# Side-chain swaps in a minibinder against a Pyrodictiaceae MGMT family protein

Target, an MGMT family protein from Pyrodictiaceae: MGELDRPYKRKENLIDELVYTIVQLIPIGYTVTYKAIAELLCMHPRRVALALRRNIKPIIVPCHRVVGTRSLGGYTPANVGFKEKLLQLEGALTRSRKLLKRINSAKQLMELIFNCKGRNCIVIDDH

Starting binder, 63 residues: MKKKEKRKRFIKILKKLIKELKEYIDEKEEEEEDEDEAGGGGDDKLKILRKLLTILMKVLKAL

Backbone model:
């Protein structure tokens, strides 16, 4: 009941919210890999994917903008075909299925979030 | 095996993110006070960044 949010469960909820908030910072026309988010947050990409599968607010949290390194990945609110169409509408994916502005590292993600360039950005996992 | 080392590294990363985010937010808030906000898009991003800061601090406290 209201006791489902014990300290352990509350930390897992906070980590989910952390992922969702980072995803909300991805602008239209961009995509970010699970790998990039996982690197930034020092966690496994599967934990990022789990958080996104649990996302109950897909309009507010644009989880369709998060993709795999080698594929678009899934899209729990619907299916990968719908994800493709959303990304095409946003200008992030061409009709030939090419991602135009894909962010695949924590460094690139920090640059995107902070509107900064290499030397002006702190990169948490540079090595 | 080295769960404490992974946790310690995670805490270090959280602290760095919090520090950088606070500095960035402070810088952007000063810029927006001095120059009228024309687009509105910057304000929405700044709101999300403040939420990110709050969540990072909550995660750090829970560790």
């Amino acid at each position: 009941m209201g006791e489902l949010d014990r300290p352990y469960k509350r930390k897992e909820n906070l980590i989910d919210e952390l992922v969702y908030t980072i995803v909300q910072l991805i602008p239209i026309g961009y995509t970010v890999t699970y790998k990039a988010i996982a690197e930034l947050l020092c966690m496994h990409p599967r934990r990022v994917a789990l958080a996104l599968r649990r996302n109950i607010k897909p309009i507010i949290v644009p989880c369709h903008r998060v993709v795999g390194t080698r594929s678009l990945g899934g899209y729990t609110p619907a299916n990968v075909g719908f994800k493709e169409k959303l990304l095409q509408l946003e200008g992030a994916l061409t009709r030939s299925r090419k991602l135009l502005k894909r962010i695949n590292s924590a460094k690139q993600l920090m640059e995107l979030i902070f509107n900064c360039k290499g030397r002006n950005c702190i990169v948490i996992d540079d090595h | 095996m080295k769960k404490k080392e992974k946790r310690k590294r995670f805490i270090k990363i959280l602290k760095k993110l919090i520090k950088e985010l606070k500095e960035y937010i402070d810088e952007k808030e000063e810029e927006e006070e001095d120059e009228d906000e024309a687009g509105g898009g910057g304000d929405d991003k700044l709101k999300i960044l403040r939420k990110l800061l709050t969540i990072l601090m909550k995660v750090l406290k829970a560790l």

The site comprised a helical stretch of the target from K11 to L25, a patch around L40 to C42, and a C-terminal region including M110, I113, F114, I122 and I124. The binder's second helix lay mainly along the first of these, while its first helix covered much of the other two. All structures and binding effects described here were computed, and none was measured in a laboratory.

## 1. Positions 13 and 48

The mutant with I to A at position 13 and I to R at position 48 was a predicted regression from the starting design. Binder I13 had rested against target C42 and I124, and binder I48 against target Q24 and L25. The mutant could not be placed reliably, so neither swap could be singled out.

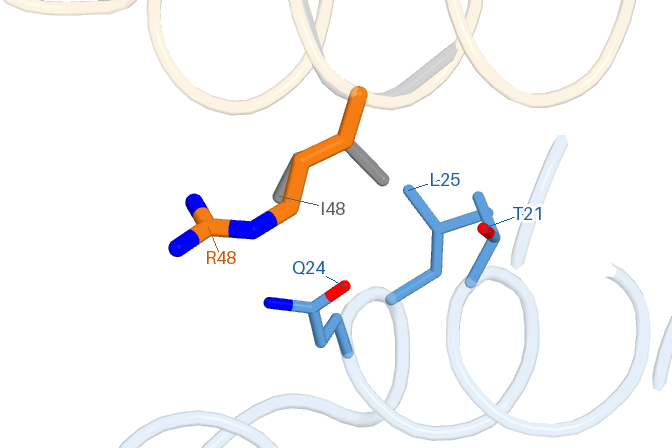
I to R at position 48 near target T21, Q24 and L25, with the old side chain gray, the new one orange and target residues blue. Throughout, dashed lines are the polar contacts of just the one model drawn; a bond that most other predictions lack is treated as absent in the text.

## 2. Positions 45 and 59

With K to M at position 45 and V to F at position 59, the predicted interaction suffered. No dependable pose emerged. Methionine cannot reproduce the hydrogen bonds from binder K45 to target N115 and the I113 backbone, and phenylalanine may have been too bulky where valine had met target L14.

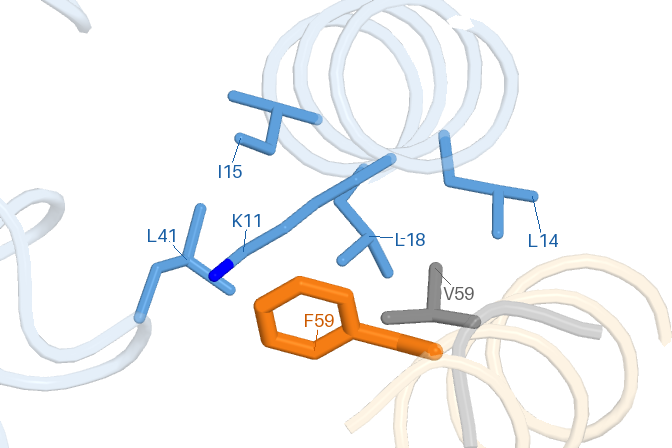
V to F at position 59, with target K11, L14, I15, L18 and L41.

## 3. Positions 51 and 55

After K to H at position 51 and I to Y at position 55, predicted binding deteriorated. Binder K51 had only grazed the target, whereas I55 had sat against target E17 and L18. An aromatic ring may have crowded that spot, although the mutant's placement was too uncertain to tell.

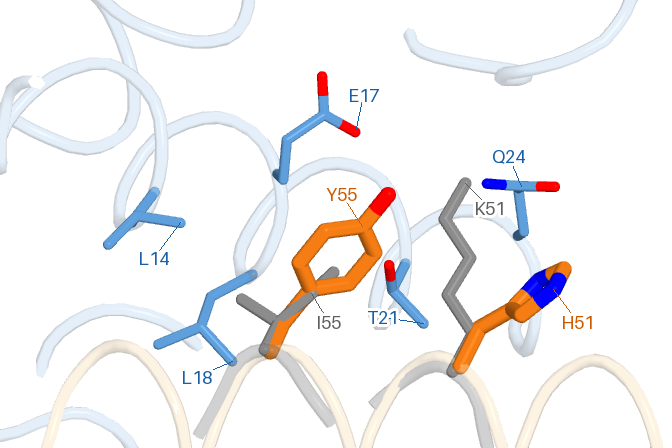
I to Y at position 55 and K to H at position 51, with target L14, E17, L18, T21 and Q24.

## 4. Positions 17 and 55

For L to N at position 17 with I to P at position 55, the computed consequence for complex formation was a loss. No reliable pose was found. Asparagine put a polar group where leucine had met hydrophobic target M110 and I124, and proline, lacking a backbone NH, probably disturbed the second helix.

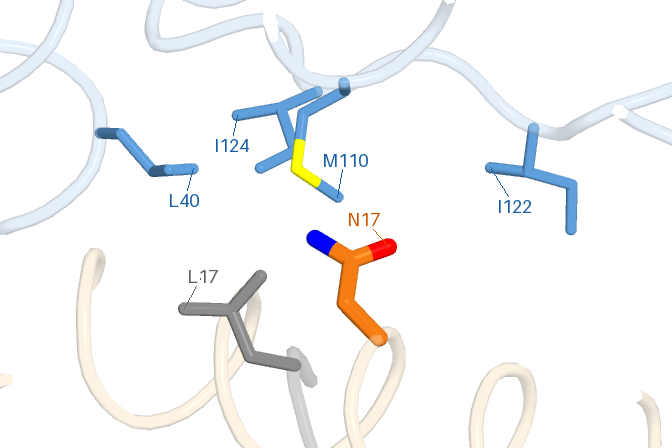
L to N at position 17, with target L40, M110, I122 and I124.

## 5. Positions 17 and 55

L to I at position 17 with I to L at position 55 seemed binding-neutral in the prediction. Binder I17 only brushed the target, and the salt bridge from binder R9 to target D125 disappeared. Perhaps in compensation, binder L55 added target L14 to its E17 and L18 contacts, and binder V59 reached target L18.

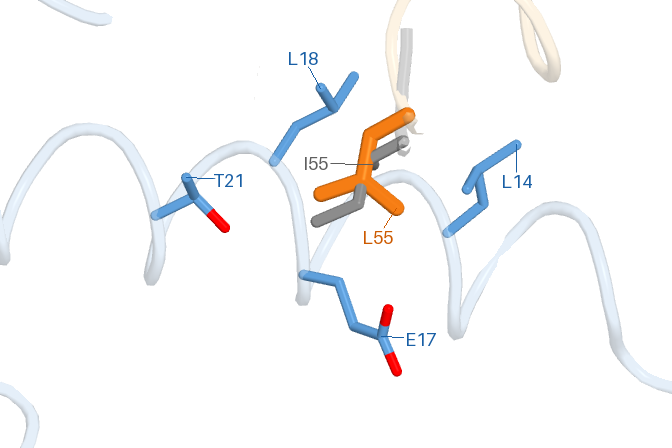
I to L at position 55, with target L14, E17, L18 and T21.

## 6. Positions 17 and 45

In terms of predicted binding, L to I at position 17 with K to R at position 45 was neither a gain nor a loss. Binder I17 exchanged target M110 for L40, and binder R9 again lost its salt bridge. Arginine, a hydrogen-bond donor like lysine, kept the bond to the target's I113 backbone and took the L112 backbone in place of N115.

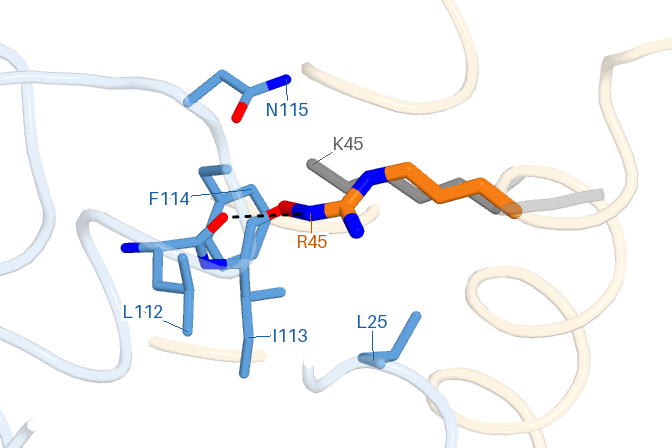
K to R at position 45, with target L25, L112, I113, F114 and N115.

## 7. Positions 13 and 20

The mutant with I to A at position 13 and E to M at position 20 was a large predicted improvement on the starting design, and was carried forward as the best design so far. Binder E20 had touched target I122, whereas M20 lay among target M110, F114, C121 and V123. Binder A13 made little contact and R9 left target C42 and D125, but binder K16 gained target V123 and a hydrogen bond to the I122 backbone. Removing a charge beside hydrophobic residues probably helped, and alanine may have let the helix resettle, but the two effects were not separated.

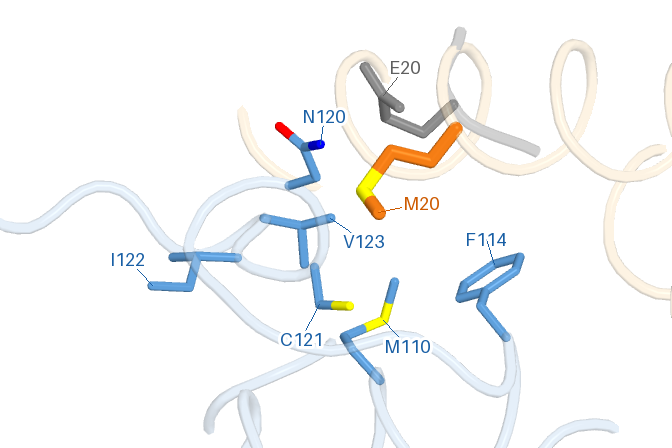
E to M at position 20, with target M110, F114, C121, I122 and V123.

## 8. Positions 20 and 24

The predicted interaction was essentially unaffected by M to N at position 20 with Y to K at position 24. Binder N20 kept target M110 and F114 but not C121 or V123, and K24 met target F114 as tyrosine had. Position 20 thus tolerated a neutral polar residue, suggesting that losing glutamate had mattered more than gaining methionine.

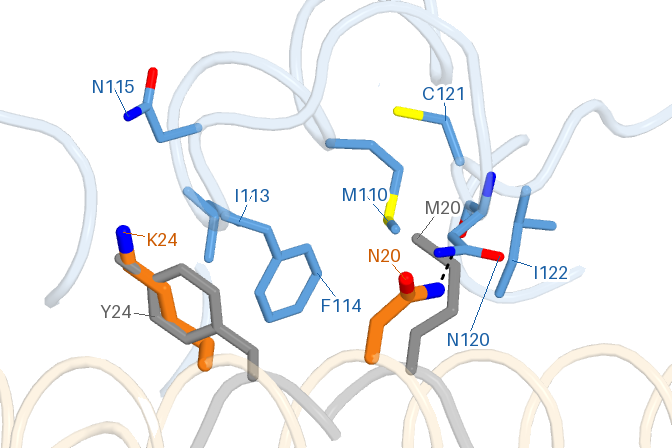
M to N at position 20 and Y to K at position 24, with target M110, I113, F114 and C121.

## 9. Positions 16 and 49

With K to V at position 16 and L to R at position 49, predicted binding deteriorated sharply relative to the best design so far. Short, nonpolar V16 lost lysine's hydrogen bond and scarcely reached the target. Binder R49 stayed against target L25 and bonded to the I113 backbone, while binder K45 lost its hold on target I113. Arginine may have displaced that lysine while bringing charge to a hydrophobic surface.

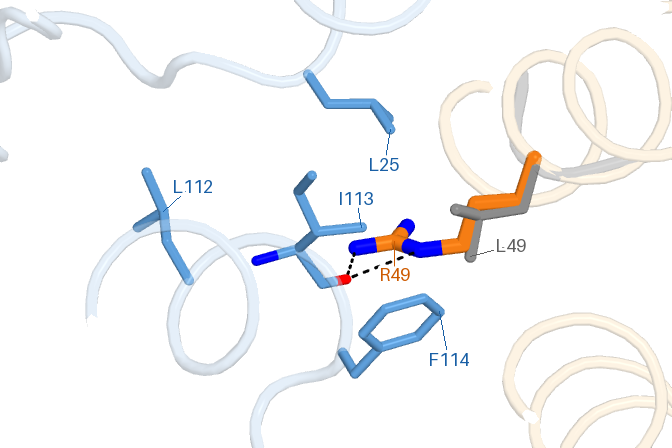
L to R at position 49, with target L25, L112, I113 and F114.

## 10. Positions 24 and 49

Y to W at position 24 with L to N at position 49 made no appreciable difference to predicted complex formation. Binder W24 stayed against target F114 and added a hydrogen bond to its backbone. Binder N49 only skimmed target L25, so leucine appeared dispensable there, unless tryptophan masked a cost.

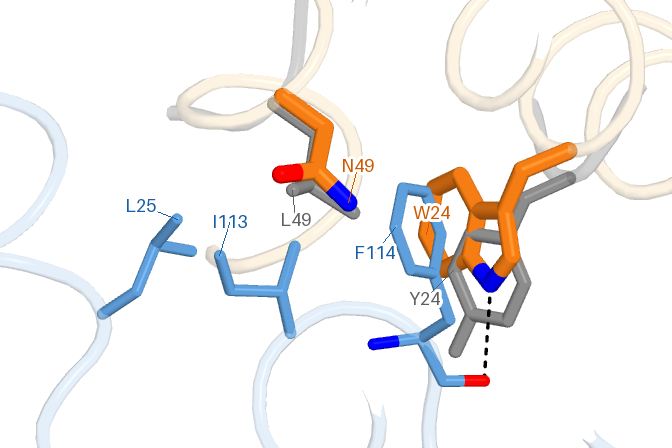
Y to W at position 24 and L to N at position 49, with target L25, I113 and F114.

## 11. Positions 21 and 58

L to M at position 21 with K to Y at position 58 seemed to hurt predicted binding badly. Binder M21 still met target F114, and Y58 still met target L14. Binder K16 lost its bond to the target's I122 backbone, but so it had in mutant 8 without penalty. The contacts did not explain the drop.

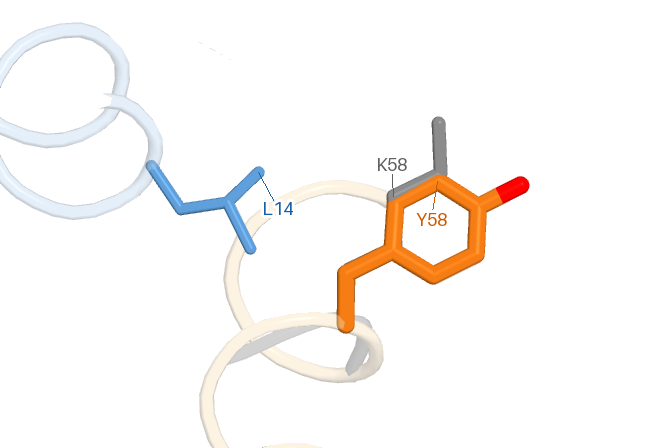
K to Y at position 58, with target L14.

## 12. Positions 17 and 55

In predicted binding, L to I at position 17 with I to L at position 55 was a step backward from the best design so far. Binder L55 kept target E17 and L18, but I17 moved from target M110 and F114 to L40 and V123. The same pair had been neutral in mutant 5, so its effect apparently depended on the residues at binder positions 13 and 20.

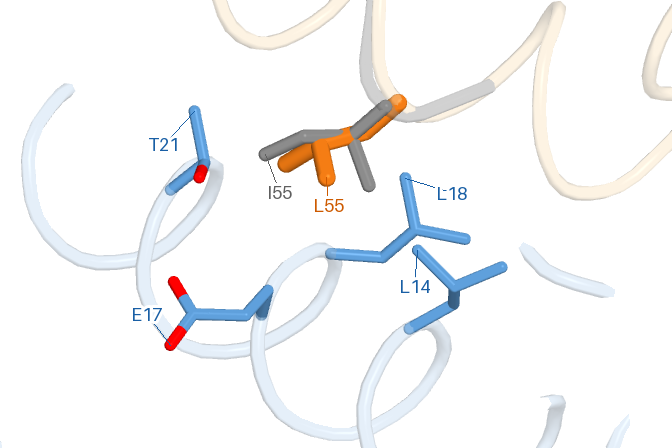
I to L at position 55, with target L14, E17, L18 and T21.

## 13. Positions 21 and 55

The mutant with L to S at position 21 and I to L at position 55 was a large predicted improvement, and became the best design so far. Binder S21 largely withdrew from target F114, while L55 retained target E17 and L18. Binder R9, K12 and A13 all gained contact with target I124, although K16 lost its bond to the I122 backbone. The small serine may have let the first helix settle differently, but neither swap was tested alone.

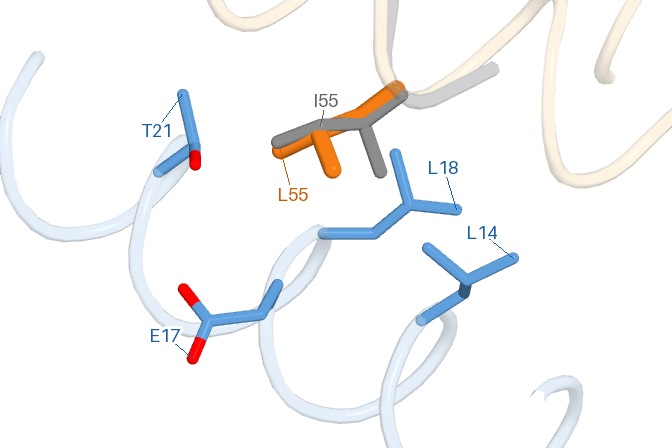
I to L at position 55, with target L14, E17, L18 and T21.

## 14. Positions 23 and 62

The predicted interaction was about the same after E to K at position 23 and A to L at position 62. Neither original residue had consistently touched the target. Binder K23 brushed target N120 and L62 met target K11, contacts probably too peripheral to matter.

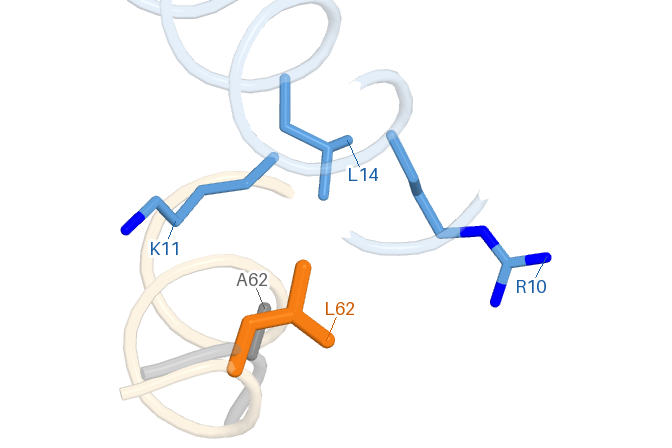
A to L at position 62, with target R10, K11 and L14.

## 15. Positions 34 and 62

With D to N at position 34 and A to L at position 62, predicted binding persisted largely unchanged. Binder loop position 34 stayed clear of the target. Binder L62 reached target R10 and K11, whose flexible, charged side chains presumably offered little hydrophobic burial.

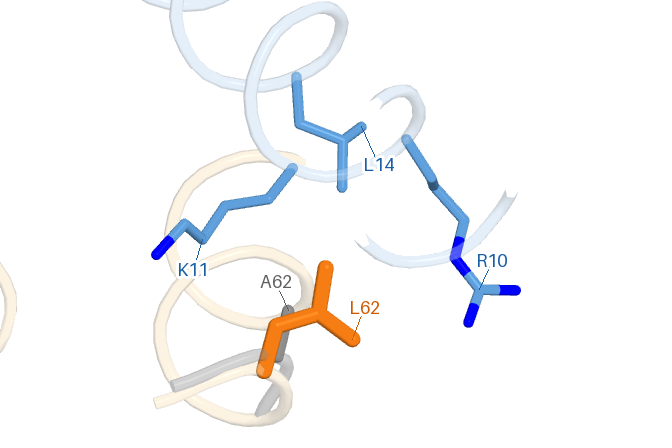
A to L at position 62, with target R10, K11 and L14.

## 16. Positions 9 and 57

R to M at position 9 with M to I at position 57 brought no real difference in computed complex formation. Binder M9 lay against target I124 as arginine had, suggesting that the charge was unnecessary. Binder A13 lost target I124, and position 57 remained outside the interface.

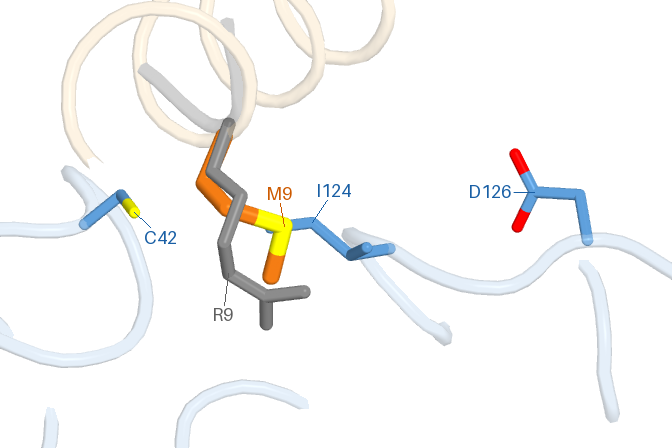
R to M at position 9, with target C42, I124 and D126.

## 17. Positions 52 and 55

L to I at position 52 with L to F at position 55 was predicted to hurt binding severely. Binder L52 had fitted against target T21 and I22, and L55 against target E17 and L18. As with tyrosine at position 55, no trustworthy pose resulted, hinting at too little room for a ring. The altered branching at position 52 may also have contributed.

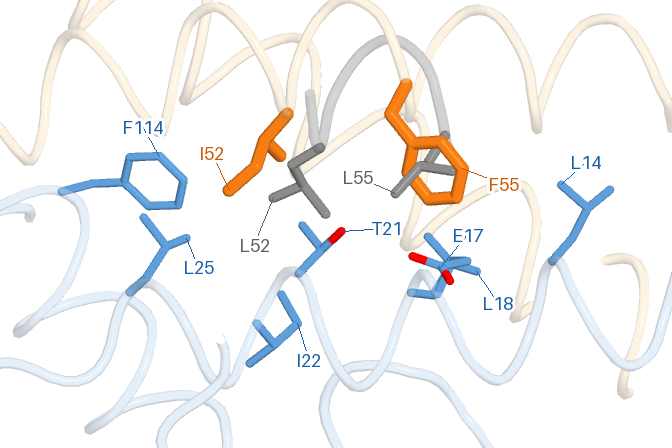
L to F at position 55 and L to I at position 52, with target E17, L18, T21 and I22.

## 18. Positions 10 and 54

For predicted binding, F to M at position 10 with T to R at position 54 was neither a gain nor a loss. Binder F10 had contacted target L41, and M10 found neighboring C42 instead, apparently an adequate nonpolar substitute. Position 54 engaged the target neither before nor after.

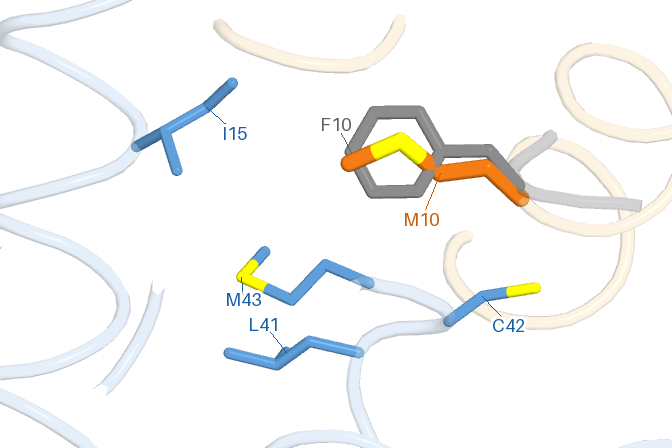
F to M at position 10, with target I15, L41, C42 and M43.

## 19. Positions 48 and 62

The mutant with I to R at position 48 and A to L at position 62 showed no clear predicted change from the best design so far. Binder R48 kept isoleucine's contacts with target Q24 and L25, plausibly through its aliphatic stem, and L62 again met target R10 and K11. Arginine was therefore tolerated in this background, despite the loss in mutant 1.

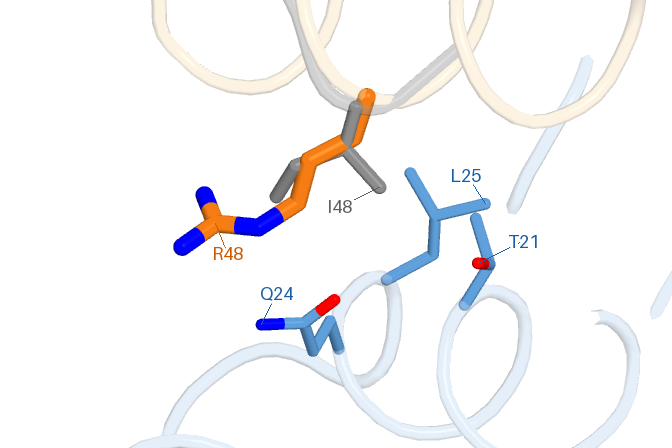
I to R at position 48, with target T21, Q24 and L25.

## The final design and the target's preferences

The best design overall was mutant 13: MKKKEKRKRFIKALKKLIKMSKEYIDEKEEEEEDEDEAGGGGDDKLKILRKLLTLLMKVLKAL

It carried I to A at position 13, E to M at position 20, L to S at position 21 and I to L at position 55. Its interface was modelled with confidence, and its predicted binding was far better than that of the starting design.

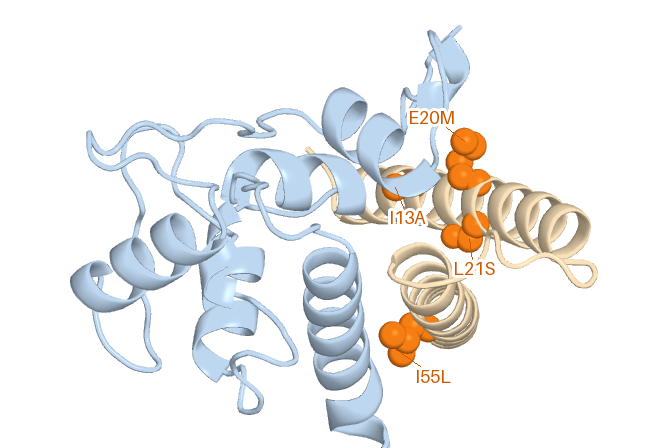
The whole final complex, with the target pale blue, the binder pale orange and side chains that differ from the start as orange spheres.

On the second helix, the predictions favored aliphatic side chains at binder positions 52, 55, 56 and 59, facing target L14, L18, T21 and I22. They also favored a lysine or arginine at position 45 to donate hydrogen bonds to the target backbone at L112 and I113.

On the first helix, the favored arrangement had L17 and an uncharged residue at position 20 against target M110 and F114, K16 hydrogen bonded to target N120, and small residues at positions 13 and 21. Swaps at binder positions 9, 10, 24, 48 and 62 were tolerated without predicted gain.

The predictions argued against aromatic rings at positions 55, 58 and 59, proline at 55, asparagine at 17, methionine at 21 or 45, isoleucine at 52, and valine at 16 combined with arginine at 49. Because every swap came with a partner, these cautions rested on pairs rather than on isolated changes.